Biochemist: The target is an ANTAR domain-containing protein from Nocardioides.

Its sequence: MIDAQRPDQAAESDATPLAIAAMEIEHLQRGMQARTVIGQAQGILMERLGMSAAQAIDYLRRVSSHSNRKLVDIARHIAETRELPTAE

The starting nanobody, numbered sequentially along the chain: QVQLQESGGGLVQPGGSLRLSCAASGSDGVITEMGWYRQAPGKQREQVATINLKGITDYADSVKGRFTISRDNAKNTVYLQMNSLKPEDTAVYYCNAAVLELSLRLSNSWGQGTQVTVSS

A model of the two together, with the target as the first chain:
Amino acid sequence: MIDAQRPDQAAESDATPLAIAAMEIEHLQRGMQARTVIGQAQGILMERLGMSAAQAIDYLRRVSSHSNRKLVDIARHIAETRELPTAE
Amino acid sequence: QVQLQESGGGLVQPGGSLRLSCAASGSDGVITEMGWYRQAPGKQREQVATINLKGITDYADSVKGRFTISRDNAKNTVYLQMNSLKPEDTAVYYCNAAVLELSLRLSNSWGQGTQVTVSS
Repeated sequence: MIDAQRPDQAAESDATPLAIAAMEIEHLQRGMQARTVIGQAQGILMERLGMSAAQAIDYLRRVSSHSNRKLVDIARHIAETRELPTAE
Repeated sequence: QVQLQESGGGLVQPGGSLRLSCAASGSDGVITEMGWYRQAPGKQREQVATINLKGITDYADSVKGRFTISRDNAKNTVYLQMNSLKPEDTAVYYCNAAVLELSLRLSNSWGQGTQVTVSS
């Protein structure tokens, strides 16, 4: 039986080597973007508060652990808002 | 929260010296700046000296050349060396720490104060 309009042939062609490679490229791009935003947050902490790079990343990791938030999400908040906590 | 323990206050004659110490403990955040403030009876609390993470210091004009602030980051301890003391230096000296909390808020913590009395 030949089925020229079989939907599963279209679904199988969507999982081609090209589609797999595109998904892997997107995953890698998300990883590189995360490292970039973490670096931006480190830079803000270093510039505004005088932390070393090591102190800044250690602080971000401790915030992440304390708040149960992903490191990249904390870093994105700092980098996007450019907001630092208000001093009392 | 950060707890600050001051020590080194006391009674001293004019021209004498004292060294104040302030040790910070209990902080989950980052201490970004430490310093000394003082308050004489009937007066407002005033900054005496501060030091930040980069080691940059700031002094009140009235104490420049006589007082020196330093910091031991390994011990989270700040020191105030007070030389050539004058009666007008008589006050309660308070330690302060600016803390970047794990909540991403900057807060200030204060010690209980230590009395410095300069009198004949």

Structural biologist: Every structure and binding effect here is computed rather than measured.

Biochemist: The first round is L53M, in the binder's CDR2, where Leu53 rests against the target's Gly50 and Met51. Do you estimate that it improves, impairs or maintains binding?

Structural biologist: It likely maintains predicted binding. Met53 reaches the same two residues, presumably because it is similarly sized and hydrophobic. The starting design remains our reference, the best so far.

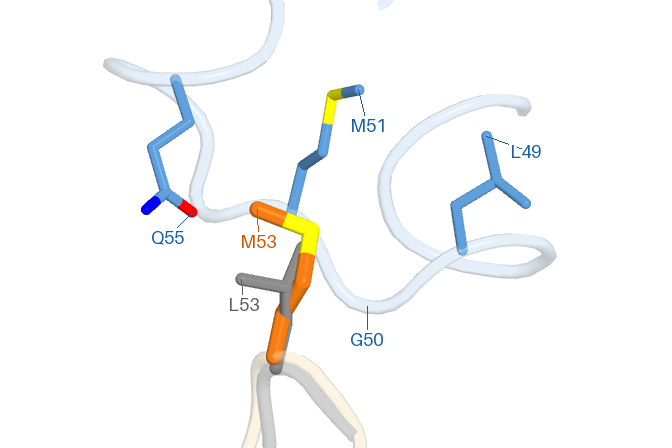
L53M beside target Gly50 and Met51, with the old side chain gray, the new one orange and target residues blue. These views use one predicted model apiece and draw its polar contacts as dashes; some don't hold up in repeat predictions, and the text doesn't count them.

Biochemist: In CDR3, Leu100 touches target Leu49 and Tyr59. Is L100I bad news for binding?

Structural biologist: No, good news: predicted binding rises, and the edit enters the reference. Ile100 keeps both contacts and adds target Leu84. Binder Leu104 also gains target Ile78, while binder Arg105 meets target Pro85 and Ala87. Branching closer to the backbone may seat the loop better in this particular design.

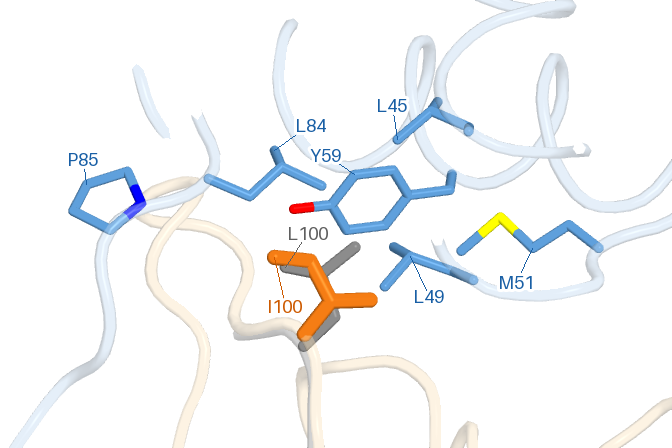
L100I among target Leu49, Tyr59 and Leu84.

Biochemist: Back at binder Leu53, against target Gly50 and Met51, tell me if L53F compromises binding.

Structural biologist: Yes, predicted binding is severely compromised. No reliable bound arrangement emerges, so there are no contacts to interpret. A rigid ring may fit poorly against the backbone around the target's glycine, where flexible methionine can adapt.

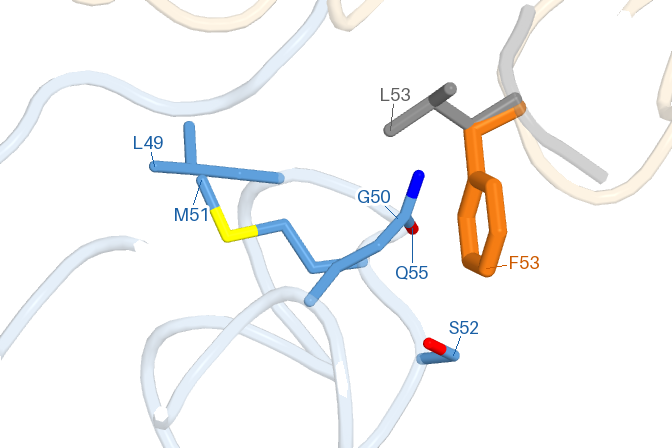
L53F near target Gly50, Met51 and Gln55.

Biochemist: Binder Ile100 contacts target Leu49, Tyr59 and Leu84, and binder Leu102 lies against target Tyr59, Arg62 and His66. Does I100Q with L102N raise, lower or preserve binding?

Structural biologist: The pair lowers predicted binding sharply and leaves the binder's placement uncertain. Burying polar amides in place of hydrophobic side chains is probably costly, though neither edit can be singled out.

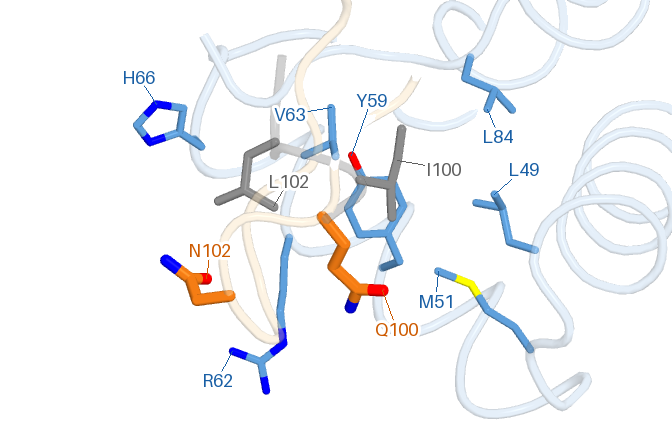
I100Q and L102N with target Leu49, Tyr59, Arg62 and His66.

Biochemist: Now L53Y accompanies L102N, replacing the leucines that touch target Gly50 and Met51, and Tyr59, Arg62 and His66, respectively. Would this variant bind less well than the reference?

Structural biologist: Yes, it is expected to bind far less well. Again there is no trustworthy model of the complex. The ring at binder position 53, the amide at 102, or both could be responsible.

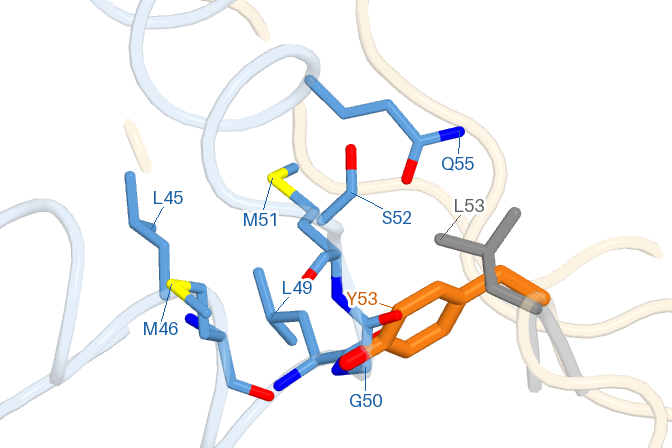
L53Y laid onto the earlier design's pose, near target Leu49, Gly50 and Met51.

Biochemist: Asp28 in CDR1 makes a backbone hydrogen bond to target Arg62, and Glu101 in CDR3 makes one to target Tyr59. If we swap in D28S and E101L, does the binder hold on any differently?

Structural biologist: Yes, it is predicted to hold on better, and both edits carry forward. Leu101 keeps the backbone bond. Ser28 only grazes Arg62, which now bonds to the backbone of binder Gly29. Shedding negative charge near a hydrophobic interface may help, but the two contributions are not separated.

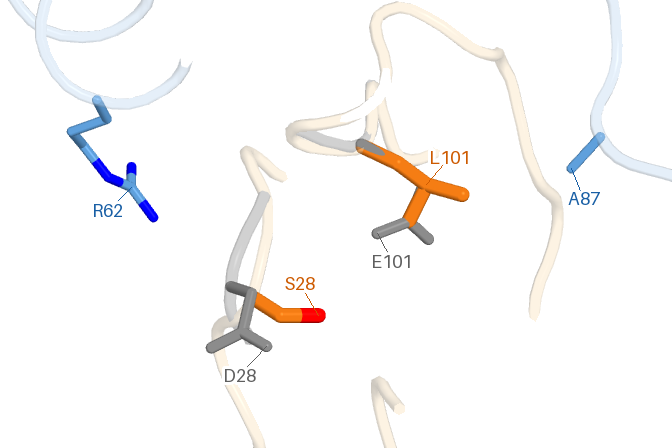
D28S and E101L with target Arg62 and Ala87.

Biochemist: Binder Leu104 nestles among Tyr59, Val63, Ile74 and Ile78 on the target's helices. What is your estimate for L104F: improved, impaired or maintained binding?

Structural biologist: Likely impaired, and by a large computed margin. Phe104 keeps Tyr59 and Ile78 and reaches target Pro85, but loses Val63 and Ile74. Other contacts shift too, and binder Gly29 loses its hydrogen bond. The ring seems unable to settle where leucine does.

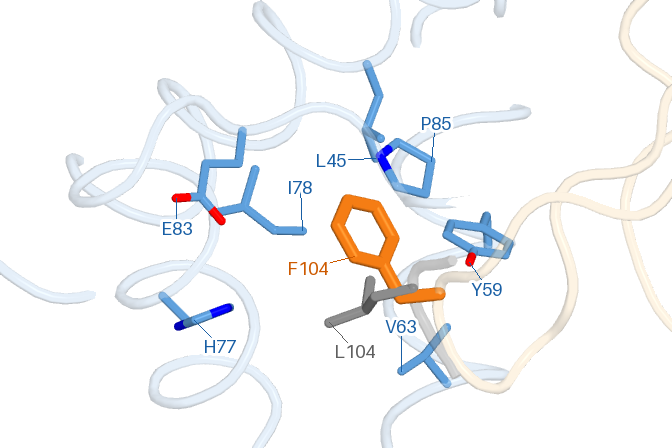
L104F among target Tyr59, Val63, Ile78 and Pro85.

Biochemist: Binder Leu102 touches target Tyr59, Arg62 and His66. Binder Leu106 touches target Leu84 and Thr86, and pairs its backbone with those of Pro85 and Ala87. Do L102Y and L106Q together compromise binding?

Structural biologist: Yes, modelled binding is compromised. Tyr102 retains all three partners, but Gln106 merely rests on Pro85, without the backbone hydrogen bonds. A looser grip on that target loop could explain the drop, although either edit may contribute.

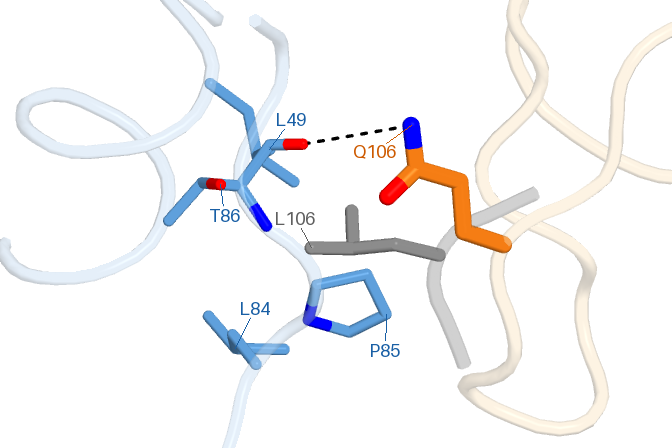
L106Q beside target Leu84, Pro85 and Thr86.

Biochemist: Thr32 in CDR1 sits against target Leu49. Does T32Y raise, lower or preserve binding?

Structural biologist: It raises predicted binding and joins the reference. Tyr32 still touches just Leu49, so no new partner explains the gain. Its broad ring may cover that leucine more fully.

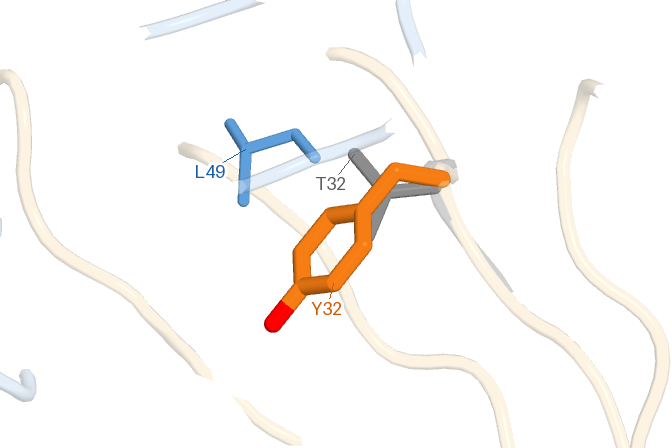
T32Y next to target Leu49.

Biochemist: Ser107 in CDR3 only brushes target Ala87. Would S107W bind less well than the reference?

Structural biologist: No, about as well, by prediction. Trp107 makes fuller contact with Ala87, while binder Leu106 loses target Thr86. Those changes may offset each other, and the reference keeps serine.

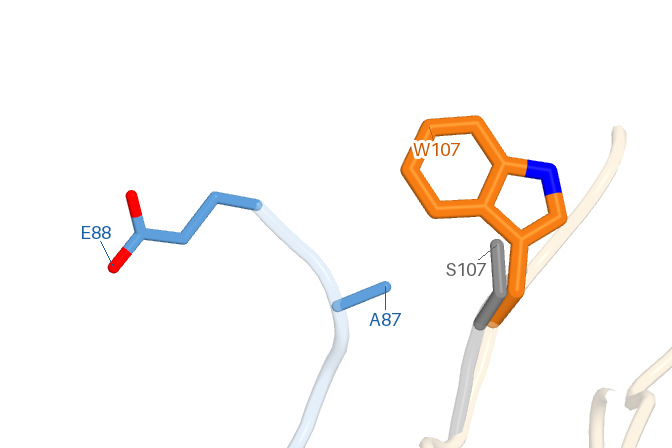
S107W beside target Ala87 and Glu88.

Biochemist: Lys54 in CDR2 leans on target Gly50. With K54F swapped in, does the binder hold on any differently?

Structural biologist: Yes, it is predicted to lose much of its hold. Its position on the target becomes too uncertain to assign contacts. Perhaps this spot suits a flexible chain whose charged tip can reach water better than it suits a rigid ring.

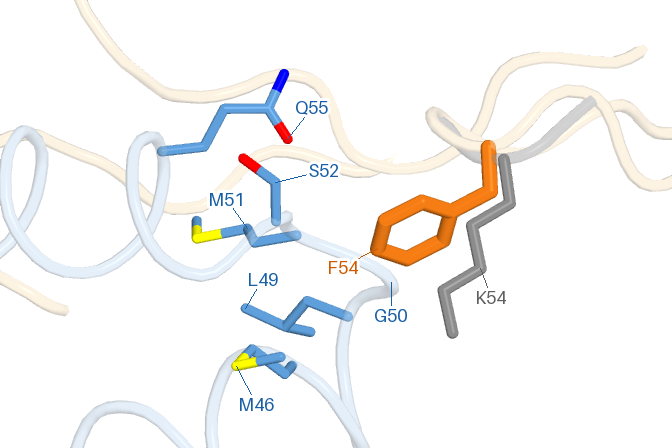
K54F laid onto the earlier design's pose, near target Leu49, Gly50 and Met51.

Biochemist: In the current reference, binder Ile100 touches target Leu49 and Tyr59. Would you expect the reversal, I100L, to improve, impair or maintain binding?

Structural biologist: It likely maintains computed binding, so isoleucine stays. Leu100 keeps both partners and adds target Leu84, and binder Leu106 picks up target Leu49. Isoleucine's earlier advantage seems to depend on the surrounding sequence.

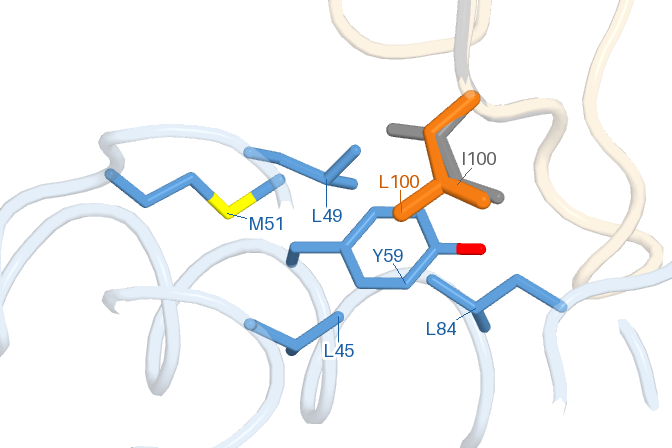
I100L among target Leu49, Tyr59 and Leu84.

Biochemist: Binder Tyr32 and Ile100 share target Leu49, with Ile100 also on target Tyr59. Is combining Y32L and I100L bad news?

Structural biologist: Yes, predicted binding suffers greatly. Leu32 still touches Leu49, but Leu100 trades it for target Pro85, and binder Leu104 loses target Ile74 and Ile78. Since I100L alone is neutral, losing the tyrosine looks responsible in this background, perhaps because its ring helps position CDR3.

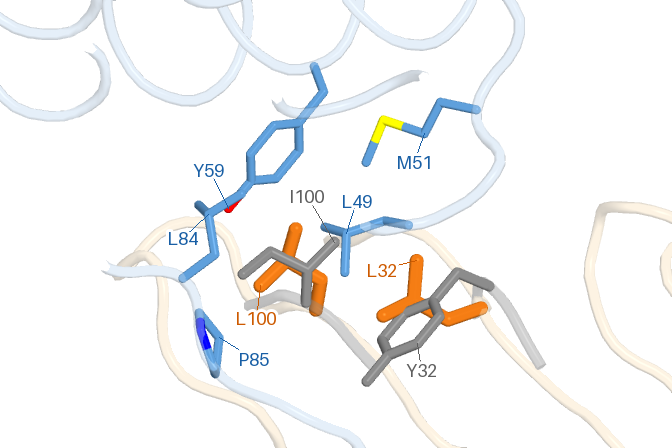
Y32L and I100L with target Leu49, Tyr59 and Pro85.

Biochemist: Binder Leu106 lies along target Leu84 and Thr86, with backbone bonds to Pro85 and Ala87. Tell me whether L106F compromises binding.

Structural biologist: Yes, the prediction is weaker binding. Phe106 touches all four residues plus target Leu49, yet the backbone bonds vanish, as does binder Arg105's hydrogen bond to the Thr86 backbone. The ring probably pushes the two chains out of register, at a cost that extra contact cannot repay.

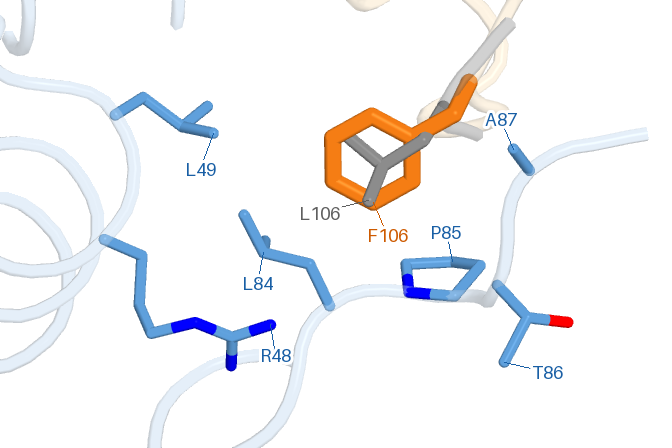
L106F with target Leu49 and the stretch from Leu84 to Ala87.

Biochemist: Returning to binder Tyr32 on target Leu49, does Y32V raise, lower or preserve binding?

Structural biologist: It lowers predicted binding steeply. Val32 still reaches Leu49, while binder Leu104 loses target Ile74. With threonine, leucine and valine all trailing tyrosine, hydrophobicity alone seems insufficient here. The ring's shape or its hydroxyl may matter.

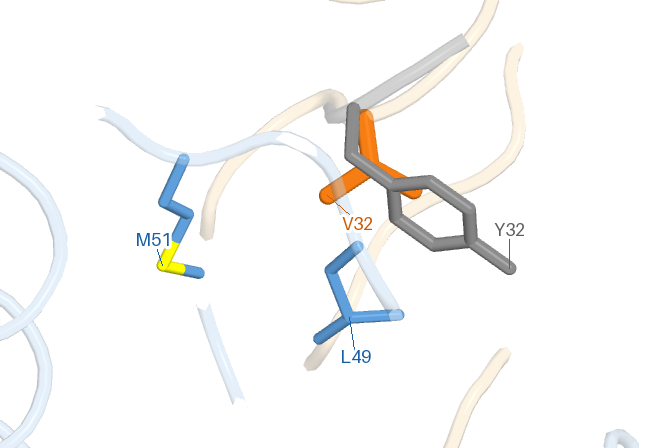
Y32V near target Leu49 and Met51.

Biochemist: In this reference, binder Ser28 has a backbone hydrogen bond to target Arg62, and binder Leu53 still covers target Gly50 and Met51. Would S28Q with L53W bind less well?

Structural biologist: Yes, far less well in the prediction. Gln28 only skims target Arg62 and His66, and Trp53 leaves its old partners for target Gln55. That fits the idea that rings are awkward at 53, though S28Q may share the blame.

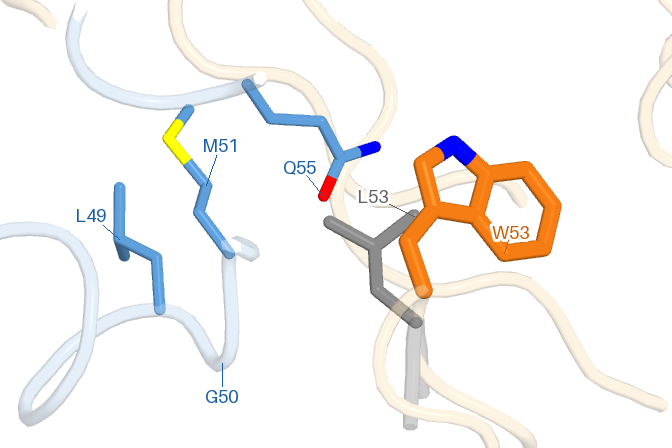
L53W near target Gly50, Met51 and Gln55.

Biochemist: Binder Ser28 has that bond to target Arg62, while Asn108 in CDR3 has no consistent target contact. Do S28D and N108D together change the binder's hold?

Structural biologist: Not really; the modelled hold is much as before, and neither edit is kept. Asp28 makes only glancing contact with Arg62, and Asp108 finds no steady partner. This hints that E101L matters more than D28S in their earlier pairing, without proving it.

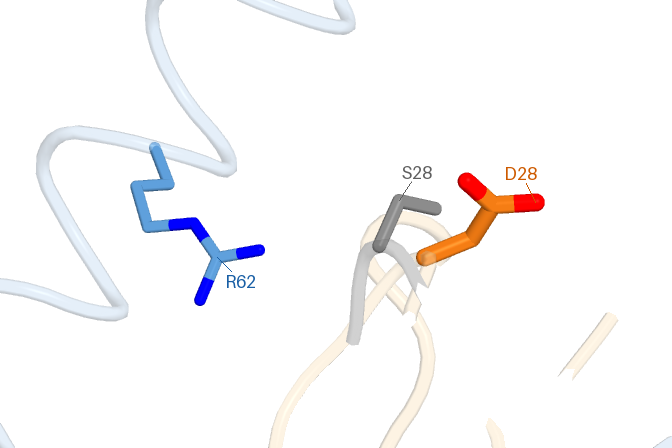
S28D beside target Arg62.

Biochemist: Binder Leu104 sits among target Tyr59, Val63, Ile74 and Ile78. Do you estimate that L104M improves, impairs or maintains binding?

Structural biologist: It likely maintains predicted binding, and leucine stays. Met104 gives up Tyr59 but keeps the other three, including the two that phenylalanine loses. A flexible hydrophobic chain apparently fits this recess.

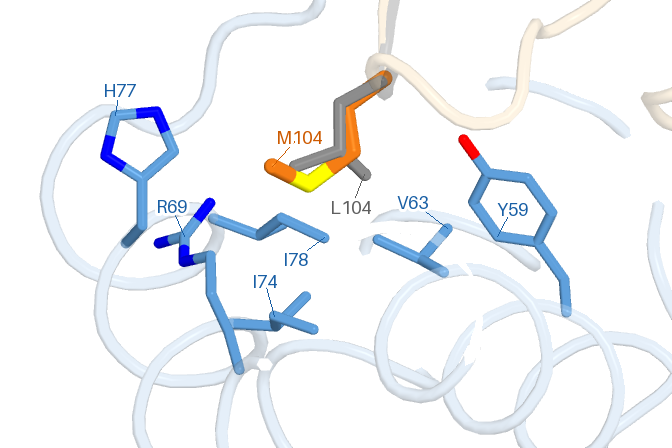
L104M among target Tyr59, Val63, Ile74 and Ile78.

Biochemist: Which design is best overall?

Structural biologist: The one carrying D28S, T32Y, L100I and E101L. It is predicted to bind far better than the start, with a confidently modelled interface.

Its sequence: QVQLQESGGGLVQPGGSLRLSCAASGSSGVIYEMGWYRQAPGKQREQVATINLKGITDYADSVKGRFTISRDNAKNTVYLQMNSLKPEDTAVYYCNAAVILLSLRLSNSWGQGTQVTVSS

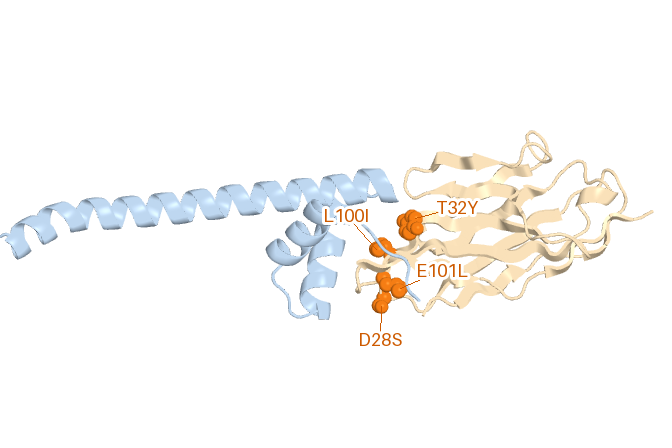
The whole final complex, with the target pale blue, the binder pale orange and side chains that differ from the start as orange spheres.

Biochemist: So what does this target want from a binder?

Structural biologist: The predictions favor a hydrophobic CDR3 gathered around target Tyr59. That means isoleucine or leucine at binder position 100, leucine at 102, and leucine or methionine at 104 to reach target Val63, Ile74 and Ile78. The case for Leu102 is less certain, since it only changes alongside other edits. They also favor leucine at 106, which allows backbone pairing with target Pro85 and Ala87, next to binder Arg105's bond to target Thr86.

In CDR1 and CDR2, they favor tyrosine at 32 against target Leu49, leucine or methionine at 53 over target Gly50 and Met51, and keeping lysine at 54. Binder Ser28 and Leu101 are favored as a pair, though both hydrogen-bond through their backbones, and positions 107 and 108 look tolerant.

The predictions argue against aromatic rings at binder positions 53, 54, 104 and 106, and against smaller aliphatic residues at 32. On the weaker evidence of paired edits, they also discourage polar amides at 100, 102 and 106.